Designing an antibody against a DUF4258 protein

The target is a DUF4258 domain-containing protein from the DPANN group, possibly a single domain of it: MRKRIKYSLHAEKRMIERGISEEQIKQILEGPDFVKSEGSKRRAEKAIDERKIRIVYIEEENYIKIVTVF

The starting antibody Fv, with heavy (HC) and light (LC) chains each numbered sequentially: VH: EVHLVESGGGLVQPGRSLRLSCAASGFTISDNDMHWVRQAPGKGLEWVSDITKIFDAIGYADSVKGRFTVSRDNAKNSLYLQMNSLRGEDTAIYYCAKIGESPLFFGGRGMNVWGQGTTVTVSS VL: DIQMTQSPILLSASVGDRVTITCRASQSVDNYFNWYQQRTNGSPRLLIYAASNLQSGVPSRFSGSGSGTDFTLTINSLQPDDEADYYCQQILVGPWYTFGAGTRLEIK

Predicted complex (target, then binder):
């Protein structure tokens, strides 16, 4: 994965609230347990440190935008 | 104290190459998003290139894509810009910069550390 | 491509004045927006990040506001050291790091 990551304001707030780090977002993007495409958006999830972390993102030509995290 | 020091600028003929260096001190370069920004004489700031801490993602401005290559050497704590096929419009002061840190924002930050710049002049 | 339009291009003001510089993005950049100062012969200096957050070490007479497409840098009680060029910057949409063309602030 060689694209930079951008975060929506909503995603940043969720990450801060839930203690989710950028390294964990990297881990999900590098090797998700599951990925589902819905139009221009993708949903991915991974169990990290006994917690299931889910993201919704849009992959653009030069970046990945994290739309939300749960 | 954190510092960035650029070097490697000079006067070169069109079509030639230069390699710029940016030495970092007071922080680890691989833990930070790093950028090259240039400023032509009497003109504004123009973003040139970056390399990110996450995924080592690399970006280039369209004006330099295919001619310039950004890289870093973690052992020397340095950022590089290899500039090939130089043109007159590449004449500028070249700055390296890093993105600042904040506990409240990850990707909405600015370039809070800049070097003094190194001057590249491309002239016949 | 996103365009960043600063106005005014040149601003002349007196010490003690309240001055305002604006920047309009051709697309929404949310709060992925910064302001920089560059004094003559100096390197750029970050003033405001994330549209409205004052960078550490920047005097409180500087402030930023706006979101989306319309952004404002305000300097209250202008000081002689504020004579400089000012640049807006977006960091959300491609090209990734677009600067405005700059505003020159001159002290009368």
């Amino acid at each position: 994965m060689r694209k930079r990551i951008k975060y929506s304001l909503h995603a940043e707030k969720r990450m801060i609230e839930r203690g989710i780090s950028e390294e964990q977002i990297k881990q999900i993007l590098e090797g998700p347990d599951f990925v589902k495409s819905e139009g221009s958006k993708r949903r991915a999830e991974k169990a990290i440190d006994e917690r299931k972390i889910r993201i919704v993102y849009i992959e653009e030509e030069n970046y990945i935008k994290i739309v939300t995290v749960f | 104290e954190v510092h960035l020091v650029e070097s490697g600028g000079g006067l070169v003929q069109p079509g030639r190459s230069l390699r710029l260096s940016c030495a970092a001190s007071g922080f680890t370069i691989s833990d930070n998003d790093m950028h090259w920004v240039r400023q032509a004489p009497g003109k504004g700031l123009e973003w040139v290139s970056d390399i990110t801490k996450i995924f080592d993602a690399i970006g280039y401005a369209d004006s330099v894509k295919g001619r310039f290559t950004v890289s870093r050497d973690n052992a020397k704590n340095s950022l590089y810009l290899q500039m090939n096929s130089l043109r007159g419009e590449d004449t500028a002061i070249y700055y390296c910069a890093k993105i600042g840190e904040s506990p409240l924002f990850f990707g909405g930050r600015g370039m809070n550390v800049w070097g003094q710049g190194t001057t590249v002049t491309v002239s016949s | 491509d996103i365009q960043m339009t600063q106005s005014p291009i040149l601003l002349s003001a007196s010490v003690g004045d309240r001055v305002t510089i604006t920047c309009r993005a051709s697309q929404s950049v949310d709060n992925y927006f910064n302001w920089y100062q560059q004094r003559t012969n100096g390197s750029p200096r970050l003033l405001i990040y994330a549209a409205s957050n004052l960078q550490s070490g920047v005097p409180s007479r500087f402030s930023g506001s706006g979101s989306g497409t319309d952004f404002t840098l305000t300097i209250n009680s202008l000081q002689p050291d504020d004579e400089a060029d000012y640049y807006c910057q977006q960091i959300l949409v491609g090209p990734w790091y677009t600067f405005g063309a700059g505003t020159r602030l001159e002290i009368k």

Every structure and outcome here is a computed prediction, and none has been confirmed by experiment.

The first candidate puts valine in place of HC Ile54, glutamate in place of HC Ile58 and tyrosine in place of LC Trp96. Ile54 rests against the target's Lys26, Ile58 grazes its Arg4, and Trp96 lies against its Arg4, Asn62 and Tyr63. With these mutations, affinity will probably decrease. The complex cannot be modelled reliably, so no new contacts explain the drop, and the starting design remains the reference.

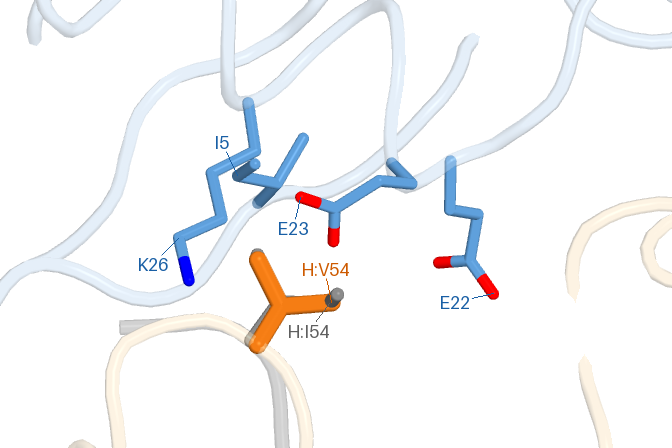
Valine in place of HC Ile54 near target Glu22 and Lys26, with the old side chain gray, the new one orange and the target's residues blue. Dashes in these pictures mark polar contacts in a single prediction; the text counts only contacts that most of the models share.

Next come serine in place of HC Gly107 and arginine in place of HC Gly108, both in CDR-H3. Gly107 hydrogen-bonds to the target's Glu12 through its backbone, while Gly108 has no lasting contact. Under this pair, predicted affinity goes up sharply, making it the new reference. Both new residues hydrogen-bond to the backbone of target Tyr7. Ser107 also meets target Lys6 and adds a side-chain bond to Glu12, while Arg108 lies along target Leu9 and forms a salt bridge with Glu12. Together they seem to supply partners for polar groups that glycine cannot reach.

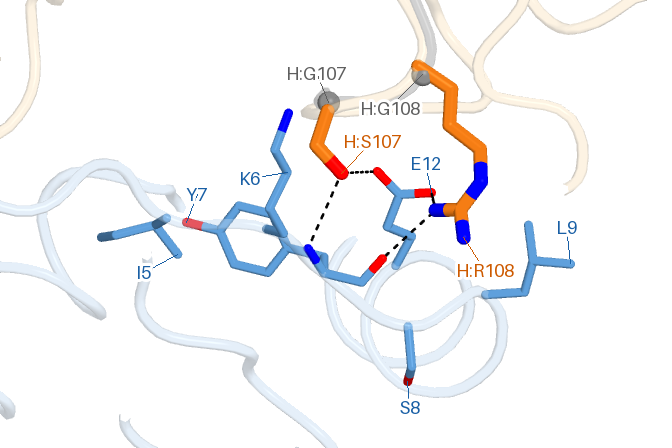
Serine and arginine in place of HC Gly107 and Gly108, with target Lys6, Tyr7, Leu9 and Glu12.

Another candidate puts tyrosine in place of HC Ser107 and glycine in place of HC Arg108, which both bond to the target's Tyr7 and Glu12. The way I see it, this is a large predicted loss for binding. Tyr107 only leans on Tyr7, Gly108 holds nothing, and neighboring HC Phe106 loses target Tyr7, Met15 and Glu22. Added bulk and missing polar bonds may both unsettle the loop.

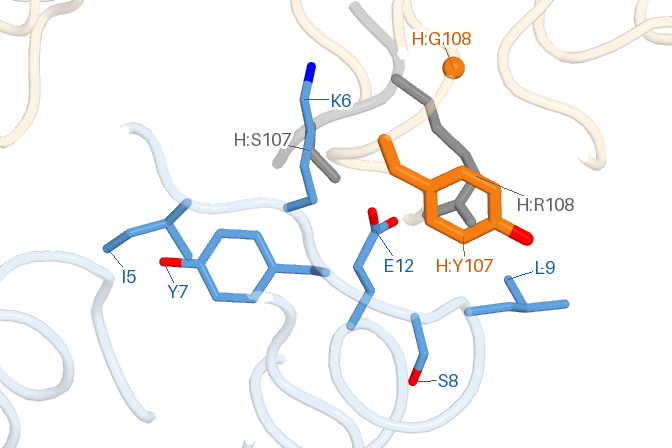
Tyrosine and glycine in place of HC Ser107 and Arg108, with target Tyr7, Leu9 and Glu12.

Leucine in place of HC Phe55 comes with serine in place of HC Arg108. Phe55, in CDR-H2, nestles among the target's Arg2, Ile5, Lys26, Leu29 and Glu30, while Arg108 pairs with its Glu12. In this event, affinity will probably fall steeply. Leu55 keeps only Lys26 and Ser108 disengages, although HC Leu104 picks up target Leu9 and Lys13. Both replacements look too small to span what their predecessors did.

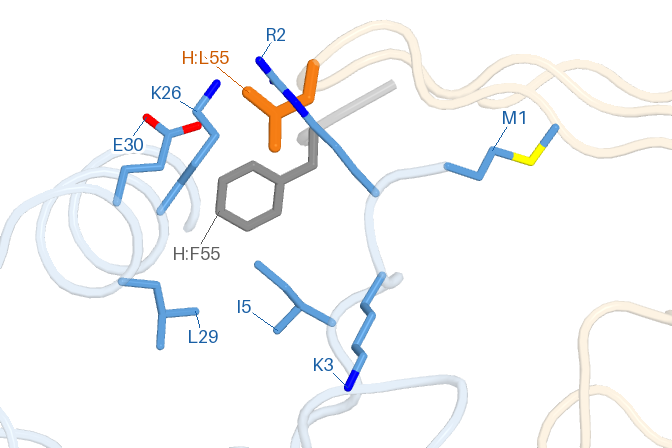
Leucine in place of HC Phe55, with target Arg2, Ile5, Lys26, Leu29 and Glu30.

In CDR-L1, phenylalanine goes in place of LC Tyr32, which hydrogen-bonds to the backbone of target Tyr7. Under this mutation, predicted affinity goes up, and the candidate becomes the reference. Phe32 just brushes the target's Lys6 and Tyr7, so its contacts do not explain the gain. Perhaps the hydroxyl is redundant now that HC Ser107 and Arg108 bond to the same backbone.

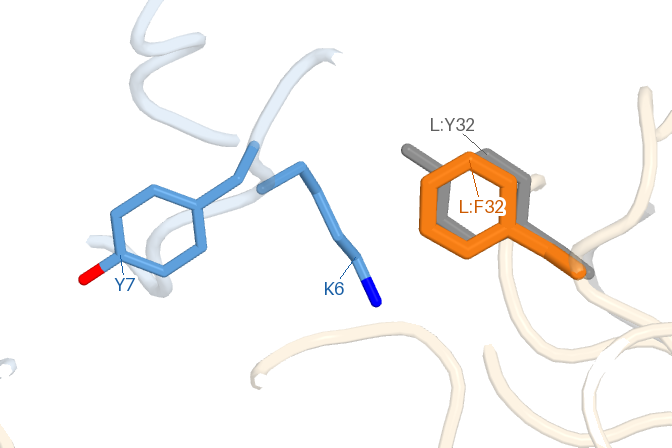
Phenylalanine in place of LC Tyr32, with target Lys6 and Tyr7.

Now glycine goes in place of both HC Leu104 and HC Arg108. Leu104 skims the target's Glu12 and Ile16, while Arg108 engages its Tyr7, Leu9 and Glu12. I read this as a large predicted loss for binding. Gly104 still skims Ile16, but Gly108 retains none of the arginine's contacts. Those look like the greater cost, though the glycines may also loosen the loop.

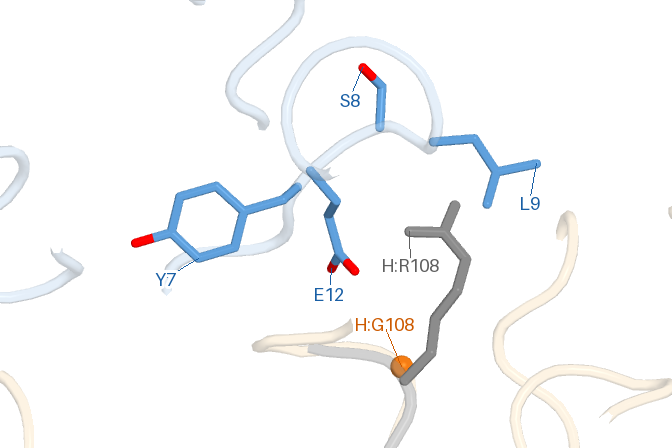
Glycine in place of HC Arg108, with target Tyr7, Leu9 and Glu12.

Tyrosine in place of HC Arg108, the salt-bridge partner of target Glu12, is paired with isoleucine in place of LC Leu92, which grazes target Lys6. With this pair, affinity will probably decrease a great deal. Tyr108 keeps the bond to the target's Tyr7 backbone and touches its Leu9 and Glu12, while Ile92 settles against its Lys6 and Tyr63. The salt bridge is gone, however, suggesting that filling the space does not make up for the charge.

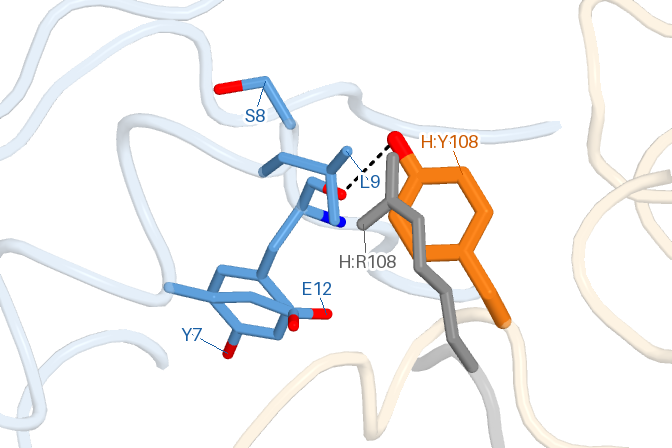
Tyrosine in place of HC Arg108, with target Tyr7, Leu9 and Glu12.

The next candidate has methionine in place of HC Asp56, leucine in place of HC Phe106 and valine in place of LC Phe32. On the target, Asp56 makes a backbone hydrogen bond to Arg2, Phe106 sits among Tyr7, Glu12, Met15, Ile16 and Glu22, and Phe32 brushes Lys6 and Tyr7. Under these mutations, predicted affinity goes far down. Met56 loses the bond, Leu106 misses Tyr7 and Glu22, and Val32 falls out of contact. HC Lys53 also loses its salt bridge to Glu22. Leucine may underfill the ring's site, but the blame cannot be divided.

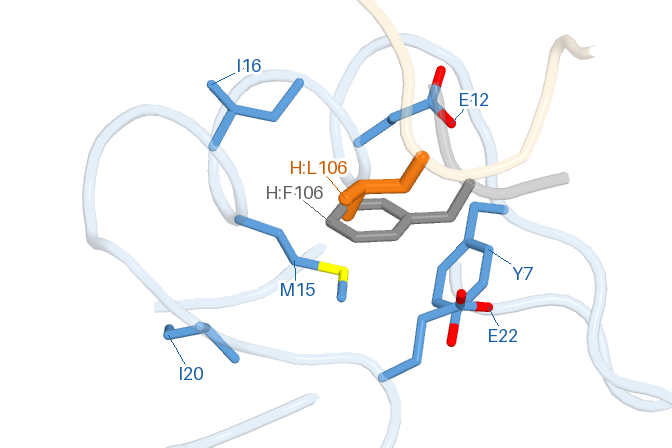
Leucine in place of HC Phe106, with target Tyr7, Glu12, Met15, Ile16 and Glu22.

Arginine then goes in place of HC Thr52, which lightly touches the target's Arg4. To my eye, this is a large predicted loss for binding. No dependable arrangement of the complex emerges, so the reason is a guess: a long, positive side chain may crowd and repel Arg4, the salt-bridge partner of HC Asp50.

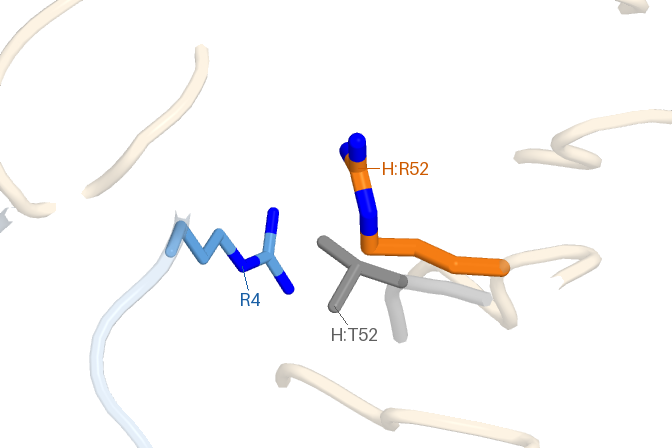
Arginine in place of HC Thr52, with target Arg4.

Nearby, aspartate goes in place of HC Ile58, which grazes the target's Arg2 and Arg4. In this case, affinity will probably drop substantially. Asp58 forms no salt bridge, while HC Ile54 loses target Ile5 and HC Ala57 loses target Lys3 and Arg4. Isoleucine may help hold CDR-H2 in shape, which would also fit the earlier result with glutamate here.

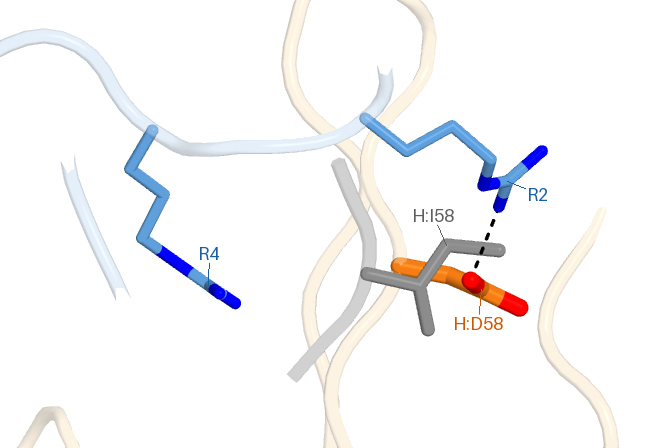
Aspartate in place of HC Ile58, with target Arg2 and Arg4.

Tyrosine in place of HC Phe55 arrives with serine in place of HC Asp56 and glutamate in place of LC Phe32. Phe55 touches the target's Ile5, Lys26, Leu29 and Glu30, Asp56 bonds to its Arg2, and Phe32 brushes its Lys6 and Tyr7. Under this trio, predicted affinity goes down sharply. Glu32 gains a salt bridge with Lys6, but Tyr55 trades Leu29 for Arg2 and Ser56 lets go. An exposed salt bridge may be poor compensation for a less snug CDR-H2.

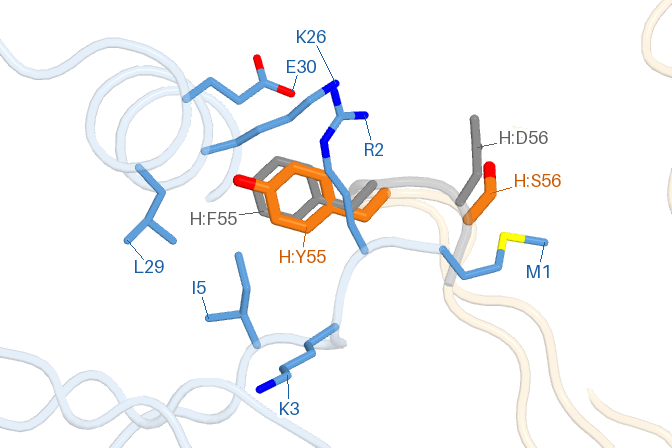
Tyrosine and serine in place of HC Phe55 and Asp56, with target Arg2, Ile5, Lys26 and Leu29.

Another candidate puts lysine in place of HC Leu104, which skims the target's Glu12 and Ile16, and glutamate in place of LC Ile91, whose backbone bonds to target Lys6. As I see it, this is a predicted loss for binding. Both keep the old contacts, and target Tyr63 shifts from LC Trp96 to LC Leu92, which explains little. Neither new charge finds a salt bridge to the target, so they may shed water without compensation.

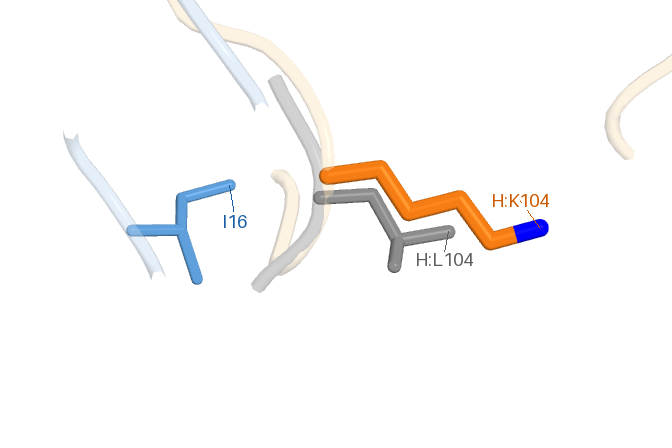
Lysine in place of HC Leu104, with target Ile16.

Next are histidine in place of HC Phe105, serine in place of LC Asn31 and aspartate in place of LC Gly94. Phe105 lies against the target's Leu9 and Glu12, Asn31 grazes Leu9, and Gly94 has no regular contact. With these mutations, affinity will probably increase, and the candidate becomes the reference. His105 hydrogen-bonds to Glu12, though HC Ser107 gives up its side-chain bond there, and neither LC replacement holds the target. A polar ring plausibly suits the glutamate better, but the credit belongs to the set.

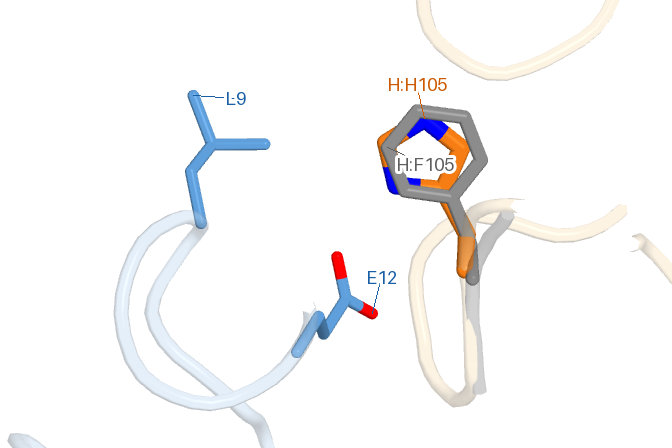
Histidine in place of HC Phe105, with target Leu9 and Glu12.

Tyrosine in place of HC Phe55 now comes with tryptophan in place of both LC Phe32 and LC Leu92. Phe55 occupies its site by target Ile5 and Leu29, while Phe32 rests on target Lys6 and Leu92 grazes it. Under these mutations, predicted affinity goes far down. Tyr55 again misses Leu29, Trp32 moves to target Leu9, and Trp92 takes up target Lys6 and Lys65 as HC Ser107 loses Lys6. The larger rings may displace useful contacts.

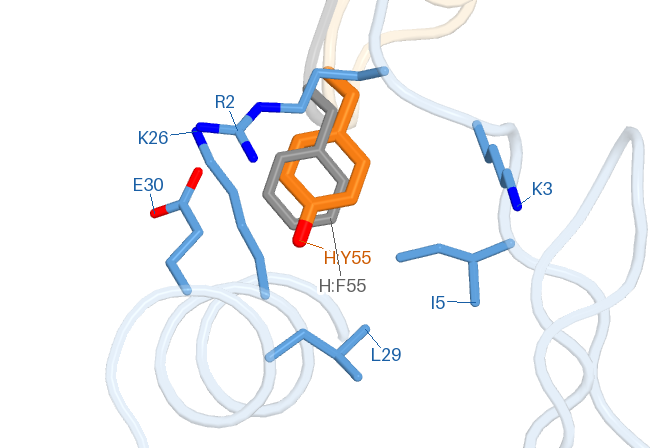
Tyrosine in place of HC Phe55, with target Ile5, Lys26, Leu29 and Glu30.

A further candidate puts asparagine in place of HC Phe55, glycine in place of HC Arg108 and valine in place of LC Trp96. These face the target's Ile5 and Leu29 patch, its Glu12, and its Arg4, Lys6, Asn62 and Tyr63, respectively. I take this as a large predicted loss for binding. Asn55 leaves its patch for hydrogen bonds with target Arg2 and Lys3, Gly108 disengages, and Val96 only grazes Arg4. New contacts, including a salt bridge from LC Asp30 to target Lys65, apparently cannot replace so much buried surface.

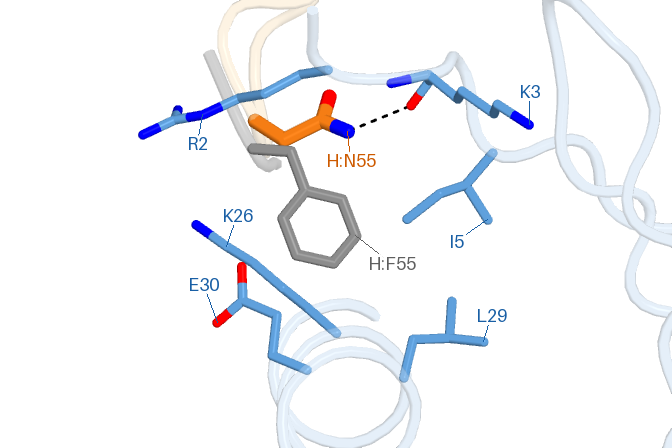
Asparagine in place of HC Phe55, with target Arg2, Lys3, Ile5 and Leu29.

The best design carries HC His105, Ser107 and Arg108 with LC Ser31, Phe32 and Asp94. Its interface is modelled with confidence, and it is predicted to bind far better than the start.

Its sequence is: VH: EVHLVESGGGLVQPGRSLRLSCAASGFTISDNDMHWVRQAPGKGLEWVSDITKIFDAIGYADSVKGRFTVSRDNAKNSLYLQMNSLRGEDTAIYYCAKIGESPLHFSRRGMNVWGQGTTVTVSS VL: DIQMTQSPILLSASVGDRVTITCRASQSVDSFFNWYQQRTNGSPRLLIYAASNLQSGVPSRFSGSGSGTDFTLTINSLQPDDEADYYCQQILVDPWYTFGAGTRLEIK

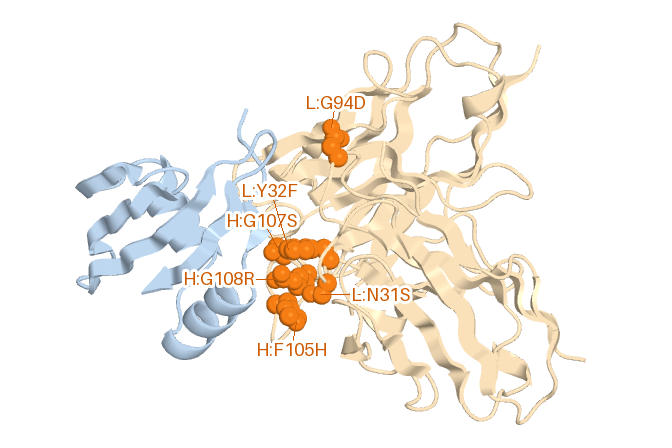
The whole final complex, with the target pale blue, the binder pale orange and the side chains that differ from the start as orange spheres.

The predictions favor a CDR-H3 that surrounds the target's helical Glu12 and the backbone of its strand residue Tyr7 with hydrogen-bond donors: histidine at HC 105, a small serine at HC 107 and a long, positive arginine at HC 108. They also favor phenylalanine at HC 55 against target Ile5, Lys26 and Leu29, and at HC 106 against target Tyr7, Met15 and Ile16, with LC Phe32 by target Lys6 and LC Trp96 by target Arg4 and Tyr63. Salt bridges join HC Asp50 to target Arg4, and HC Lys53 and Arg109 to target Glu22.

The predictions disfavor arginine at HC 52 and aspartate at HC 58. Candidates that replace HC Arg108, Phe55 or Phe106, or LC Trp96, also all fare worse, though always with other mutations present. Adding a charge merely because an opposite one is nearby on the target is not enough.